# Designing a minibinder for a flavodoxin family protein

The target is a flavodoxin family protein from Eubacteriales.

Target sequence: MTGDYRIIDAYRCNISTCFDCRYCWKNNGCAIGDEMQEIYKYIQECDNILLTSPLYFSELTGKRLEIGSRLQTYFCARLFRKEEPITKSKKGAVILVGGGDGYIDTAYSTACTLLHHMNCYNIHDAVYSHNTNERSAVDDKKVLLGLHSILDFFTNNE

Starting binder: NDDDDDDDDDDKKSLILYALILILIAMLASKGKNIEFLIFPDSKYEITEEDIEEAREEAEEGGEGDFDDLFRRFANQ

The predicted pose of the binder on its target:
Amino acid sequence: MTGDYRIIDAYRCNISTCFDCRYCWKNNGCAIGDEMQEIYKYIQECDNILLTSPLYFSELTGKRLEIGSRLQTYFCARLFRKEEPITKSKKGAVILVGGGDGYIDTAYSTACTLLHHMNCYNIHDAVYSHNTNERSAVDDKKVLLGLHSILDFFTNNE
Amino acid sequence: NDDDDDDDDDDKKSLILYALILILIAMLASKGKNIEFLIFPDSKYEITEEDIEEAREEAEEGGEGDFDDLFRRFANQ
């Protein structure tokens, strides 16, 4: 299958942040006609979601959060219209990269919140690369074991 | 002097993420899995179809999952 994965690069996409127009309080979907519309289709279809981010102030990037704000339509569907906008349950995983302070709990929690809005509740433990300026071979090995674990998690026949 | 926390830290983080994503895609290709997943990277380094094909070819040639060398090459460009 040529569509085994789809890459949505936060750094290169043209997606506006949510501006609270409240269209999705009464209507299905989002009124903003940008690249997020195609992403909503992929979210409906996919089995697995991988979210990756460098950390700034122990948090996901602003660009990640801008795209994340567009998941508001799913929140509003559930809260205001009592509808489930995503029919397929998903597995999720998160890869974070930080400068070595080791503090990832806030960013991971944010990532899990975004995943929950996409109907993704089966989420792998965080995989974290730290010490970006002083990475050791041991650190690299640990991160690669994490990637193997994520791959096994995604490909597990459950 | 104060905490100057990084000079190239953002660029280094982006390069590491780029490398990890390419390696994960290569691992996926070597397993021949028939699943659909959505990847949300945030990297200054564009993940191109050419990059993906190179990573897949190197993973197939290695066949042993020698991803340490791949990671070092991609993360230290």

All structures here are predictions, and every effect on binding is computed from them rather than measured.

## The first helix

What does Ile16→Tyr do in the binder's first helix? Predicted affinity falls, so the starting design remains the current lead. Isoleucine rests against the target's Val97, Thr132 and Arg135. Tyrosine keeps these neighbours and adds hydrogen bonds to target Ser129 and Asp140, but binder Asp68 and Phe71 lose touch with target Leu144. The larger ring may disturb nearby packing.

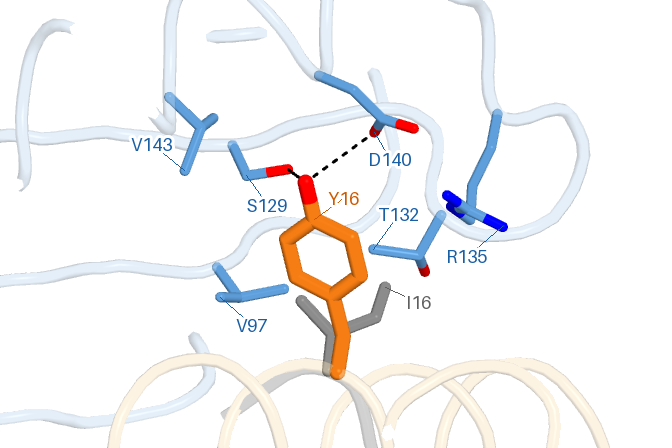
Ile16→Tyr, with the old side chain gray, the new one orange, and target residues including Val97, Ser129 and Asp140 blue. In every panel, a dashed line is a polar contact in that particular model; the description keeps to bonds found in a majority of the models.

How does Asp10→Phe fare, earlier in that helix? The ranking is essentially unchanged, and the substitution is dropped. Aspartate lies against target Tyr56, whereas phenylalanine only grazes it, so no substantial aromatic contact develops.

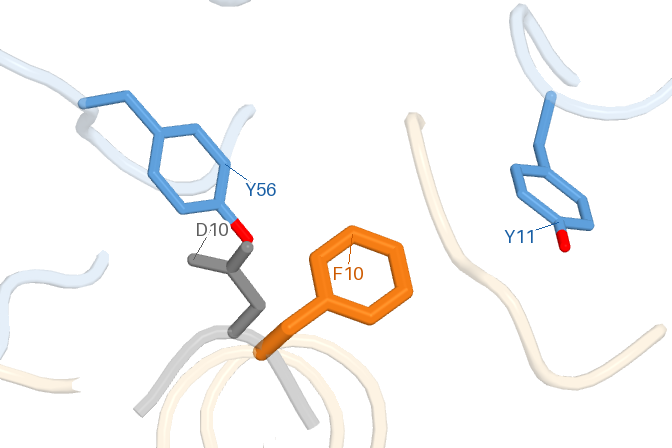
Asp10→Phe beside target Tyr11 and Tyr56.

What follows from Leu20→Arg/Tyr45→Val, in mid-helix and in the loop after the binder's strand? The variant ranks far worse and is discarded. It cannot be placed reliably on the target. Leu20 had touched the target's nonpolar Val143 and Leu147, while Tyr45 only brushed target Arg12, making a charge in that oily patch the likelier problem.

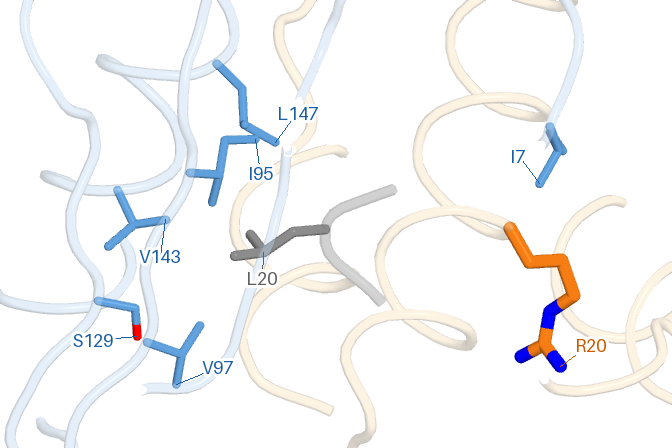
Leu20→Arg overlaid on the earlier design's pose, near target Val143 and Leu147.

## The strand and its flanking contacts

Does Ile35→Lys/Ile39→Val matter in the binder's strand? Predicted binding stays about level, and the current lead stands. Lysine meets target Asp47 where isoleucine met Phe154. Valine preserves position 39's backbone hydrogen bonds to target Arg6 and Ile8 and its packing against Ile7 and Leu50, as a similarly branched side chain often can.

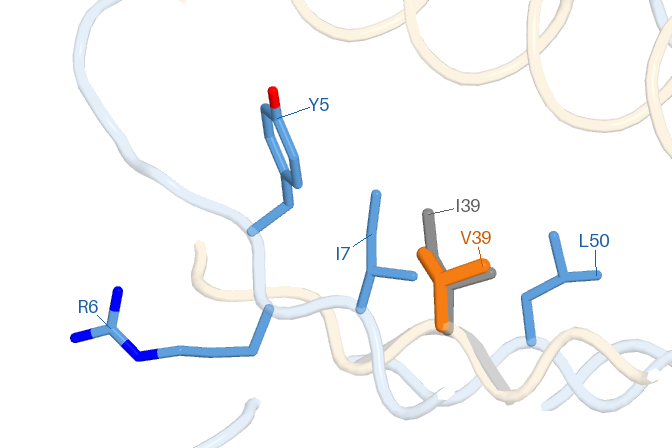
Ile39→Val among target Tyr5, Arg6, Ile7 and Leu50.

What about Ile16→Ser/Lys44→Glu, in the helix and loop? This is expected to be a weaker binder and is set aside. With no dependable placement, its new contacts are unknown. Serine offers less nonpolar surface to target Val97, and glutamate reverses the charge of a residue that lay against target Tyr11. Either could contribute.

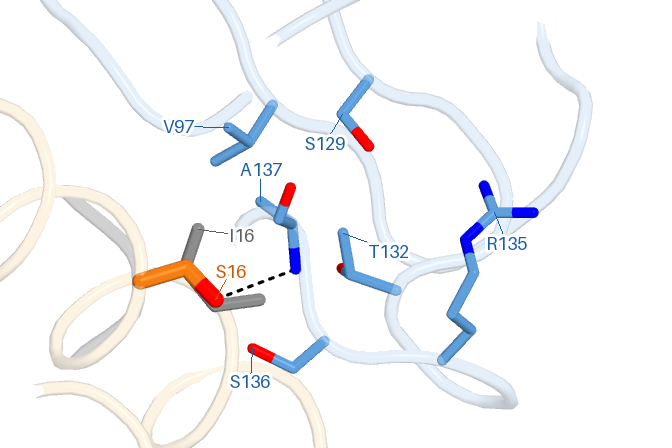
Ile16→Ser with target Val97, Thr132 and Arg135.

What does Leu20→Lys do alone? Predicted affinity falls steeply, so leucine stays. The complex has no trustworthy arrangement, but this step isolates position 20. Lysine's charged tip prefers water, and probably suits the target's Val143 and Leu147 poorly.

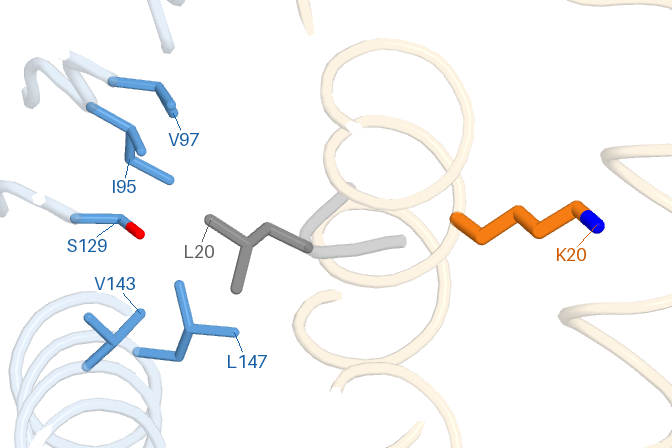
Leu20→Lys superimposed on the earlier design's pose, near target Ile95, Val143 and Leu147.

How does the strand respond to Phe37→Thr? The design ranks better and becomes the current lead. Both residues make backbone hydrogen bonds with target Asp4 and Arg6. Threonine gives up the ring's contact with target Tyr5, but hydrogen-bonds to Asn48 and touches Phe154, while binder Ile35 and Glu36 gain contacts with target Asp47. A small, strand-favoring side chain with a hydroxyl seems to suit this partly polar site.

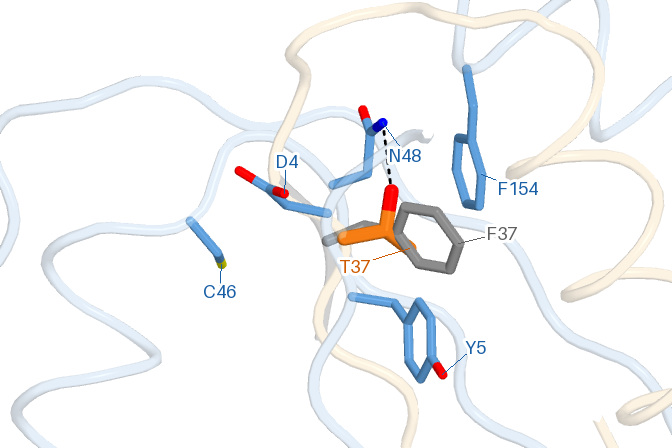
Phe37→Thr beside target Tyr5, Asn48 and Phe154.

Where does Glu36→Ala/Phe67→Leu, in the strand and third helix, take the design? It is inferior by the score and is not kept. Alanine removes a negative charge near target Glu45 and retains the backbone bonds, while leucine still touches target His148. These local contacts do not explain the decline, though others disappear, including binder Phe40's with target Leu51.

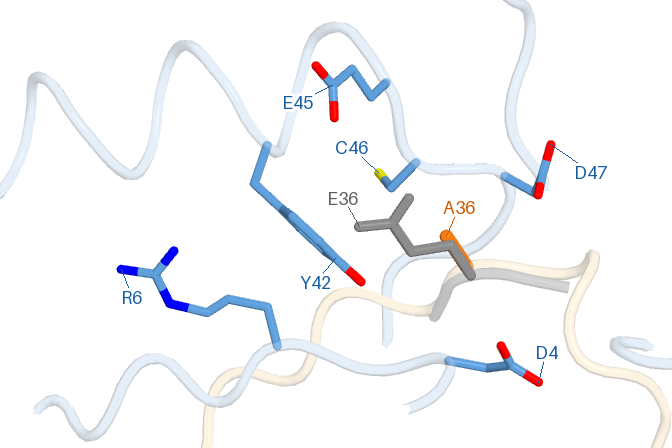
Glu36→Ala near target Glu45, Cys46 and Asp47.

## The first helix's C-terminal half

What happens with Leu24→Ala/Glu46→Trp, in the helix and loop? The pair is predicted to diminish binding and is dropped. Alanine touches target Leu147 but no longer reaches Leu50. Tryptophan stays against target Arg12 without glutamate's salt bridge. Reduced packing and the lost charge pair are both plausible causes.

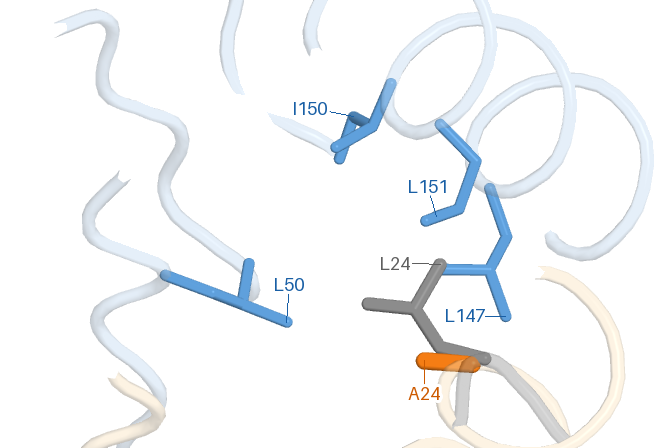
Leu24→Ala among target Leu50, Leu147 and Leu151.

And Ala29→Leu/Lys31→Asn, near the helix's end? It ranks far worse, leaving the current lead in place. Ala29 had no consistent target contact, while Lys31 lay against target Leu151 and formed a salt bridge with Asp152. Neutral asparagine cannot replace that bridge, and leucine might crowd the binder's fold, but the modelled complex is too uncertain to tell.

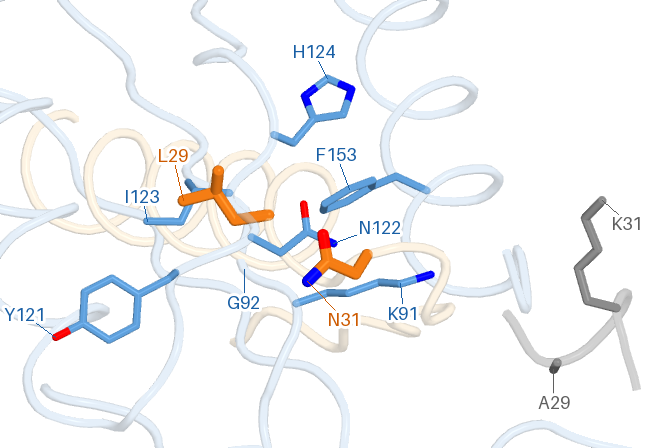
Ala29→Leu/Lys31→Asn overlaid on the earlier design's pose, with target Lys91, Tyr121, His124 and Phe153.

## The loop and the adjoining strand

What comes of Ser43→Ile/Tyr45→Val in the loop? Predicted affinity rises, and both substitutions join Thr37 in the current lead. Serine only skimmed the target, whereas Ile43 makes backbone hydrogen bonds to target Asp9 and Arg12. Val45 remains peripheral, and binder Asp42 gains a hydrogen bond to the backbone of target Tyr11. The two branched residues may favor a better-fitting loop shape, though neither can be credited alone.

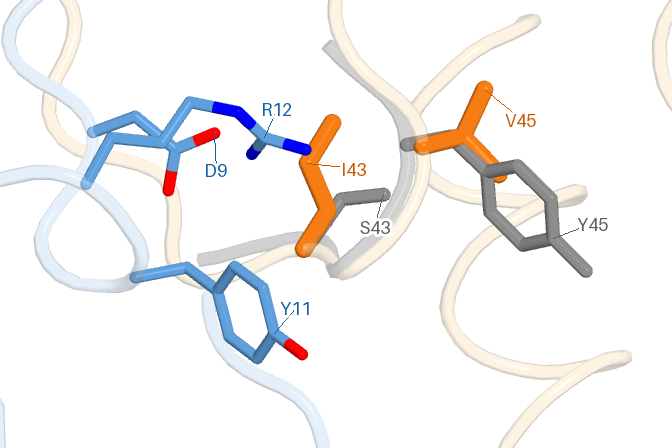
Ser43→Ile/Tyr45→Val beside target Asp9, Tyr11 and Arg12.

What is the effect of Ile35→Val/Glu36→Ser at the strand's start? The variant ranks about the same and is not adopted. Valine keeps contact with target Asp47 but loses Thr155. Serine removes the like charge near target Glu45 and preserves the backbone hydrogen bonds. Relieving that apparent repulsion brings no evident net benefit in this pair.

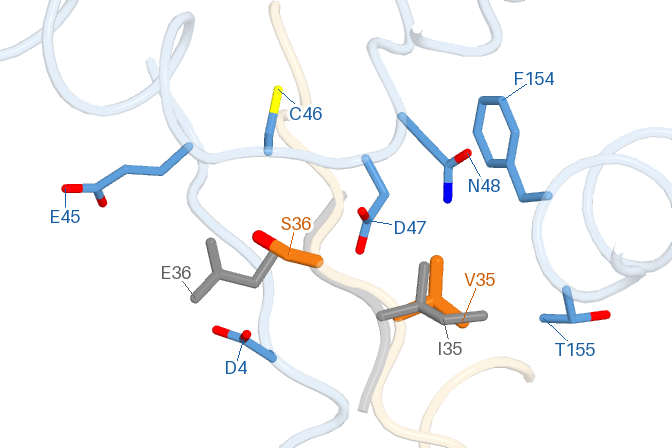
Ile35→Val/Glu36→Ser near target Glu45, Asp47 and Thr155.

## Side chains along the helix and strand

How does Leu24→Met/Lys33→Arg fare, in the helix and the loop just beyond it? It is expected to be a much weaker binder and is discarded. Methionine adds target Leu50 and Ile150 to leucine's partners, Leu147 and Leu151. Arginine loses lysine's hydrogen bond to the backbone of target Thr155. Binder Lys12 and Ile16 also part from target Thr132 and Arg135, respectively, hinting at a shifted helix, though the size of the drop is hard to explain.

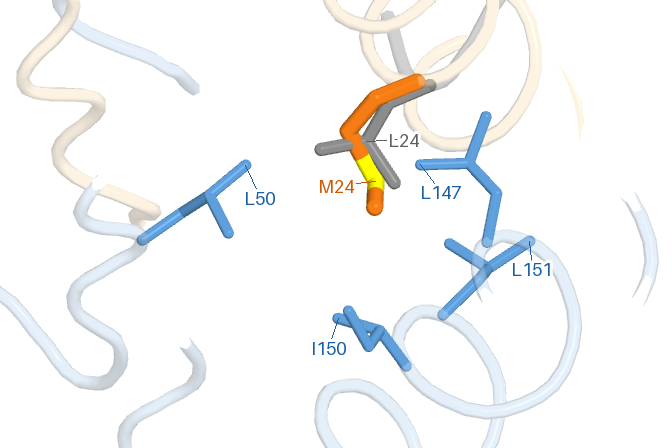
Leu24→Met among target Leu50, Leu147, Ile150 and Leu151.

What does Leu20→Tyr/Ile35→Val bring to the helix and strand? Predicted affinity falls sharply, and neither is kept. Tyrosine retains leucine's partners, reaches target Ile95 and hydrogen-bonds to Ser129, but binder Leu24 loses target Leu147. Valine again loses target Thr155. Since Val35 appeared in a neutral pair, suspicion falls on the bulky, polar-tipped ring.

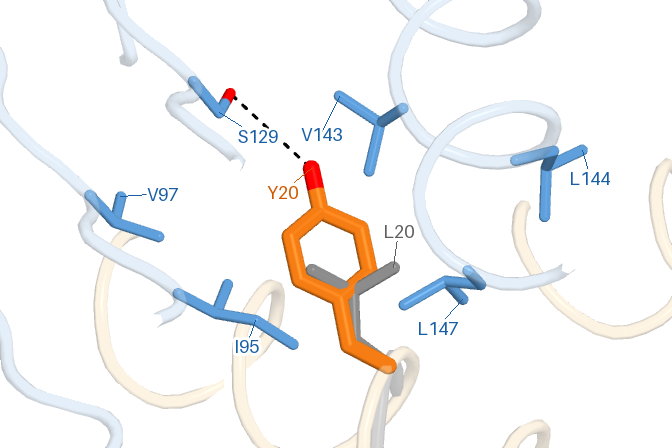
Leu20→Tyr with target Ile95, Ser129, Val143 and Leu147.

Where does Lys13→Met/Thr37→Tyr land? It ranks worse, and the current lead holds. In the helix, methionine adds contacts with target Tyr56 and Asn131 but lacks lysine's hydrogen bond to the backbone of target Leu55. In the strand, tyrosine touches target Tyr5 but forfeits the hydrogen bond to Asn48. Both trade a specific polar interaction for packing, which may be a poor exchange.

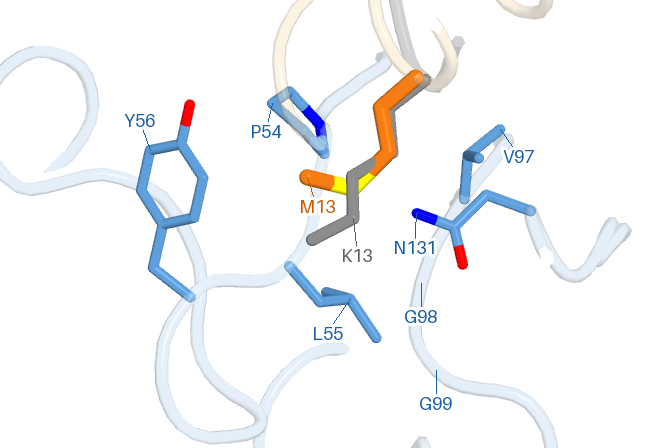
Lys13→Met beside target Leu55, Tyr56 and Asn131.

What results from Lys31→Arg/Phe40→Met, at the ends of the helix and strand? The pair is predicted to boost binding and enters the current lead. Lys31 by now only rests against target Leu151 and Thr155. Arginine, with its broad charged tip, adds a salt bridge to target Asp152 and a hydrogen bond to Thr155. Methionine keeps the backbone bonds and contact with target Ile49, sheds the ring's other packing and reaches target Met118. The polar links, the flexible side chain or both may account for the gain.

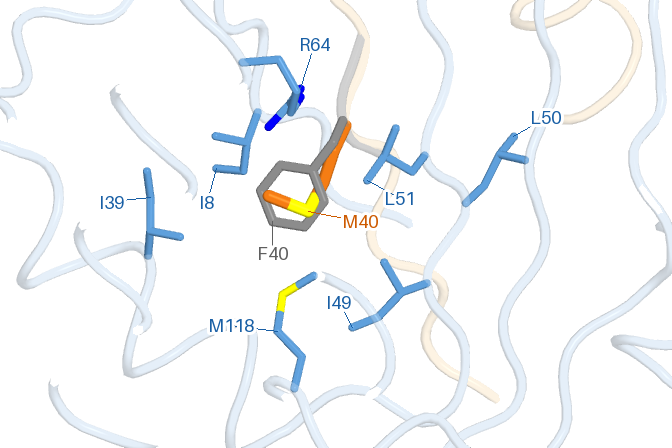
Phe40→Met among target Ile49, Arg64 and Met118.

What happens when Lys13→Met/Leu20→Arg share the helix? The variant is far inferior by the score and is rejected. Methionine again loses the bond to target Leu55. Arginine hydrogen-bonds to target Ser129 but brings a charged side chain against Val143 and Leu147, consistent with the other signs that this site prefers leucine.

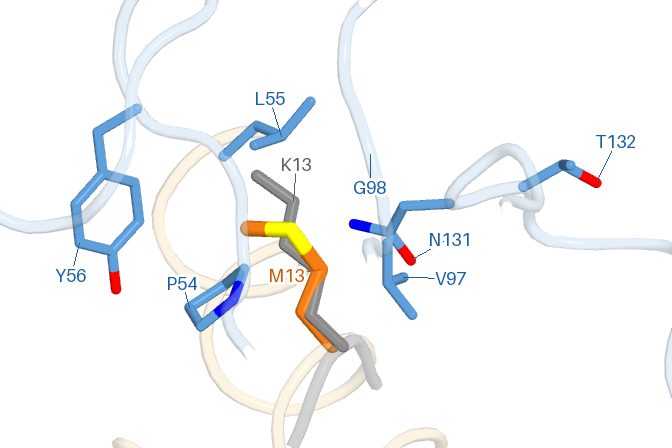
Lys13→Met near target Pro54, Leu55, Tyr56 and Val97.

## The whole interface

The best design carries Lys31→Arg/Phe37→Thr/Phe40→Met/Ser43→Ile/Tyr45→Val and ranks far better than the start.

Its sequence: NDDDDDDDDDDKKSLILYALILILIAMLASRGKNIETLIMPDIKVEITEEDIEEAREEAEEGGEGDFDDLFRRFANQ

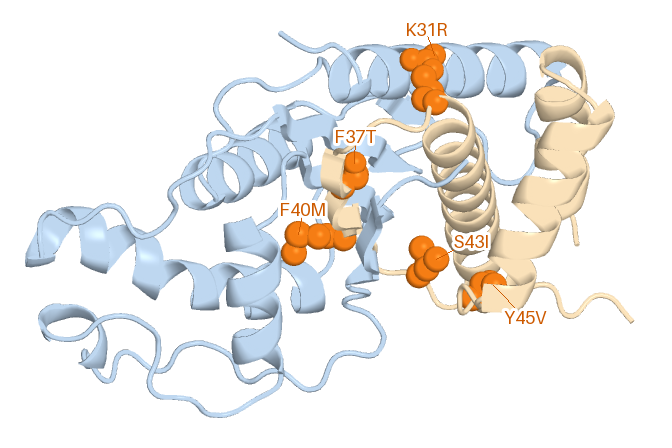
The final complex, with the target pale blue, the binder pale orange and side chains that differ from the start as orange spheres.

The predictions favor a binder helix with aliphatic side chains of closely fitting size: Ile16 against target Val97, Leu20 against target Val143 and Leu147, and Leu24 against target Leu147 and Leu151. Positive hydrogen-bond donors flank them, with Lys13 reaching the backbone of target Leu55 and Arg31 pairing with target Asp152.

They also favor backbone hydrogen bonding along binder residues 36 to 40 and into the following loop. Small, polar Thr37 has the clearest support, while flexible Met40, branched Ile43 and Val45, and Arg31 are supported only within pairs.

Above all, the predictions argue against charge or an aromatic ring at binder position 20. They also disfavor tyrosine at 16 and, less certainly, replacing Leu24 or removing the charges at 13 and 31. Extra contacts alone are a poor guide, especially when neighbouring residues lose theirs.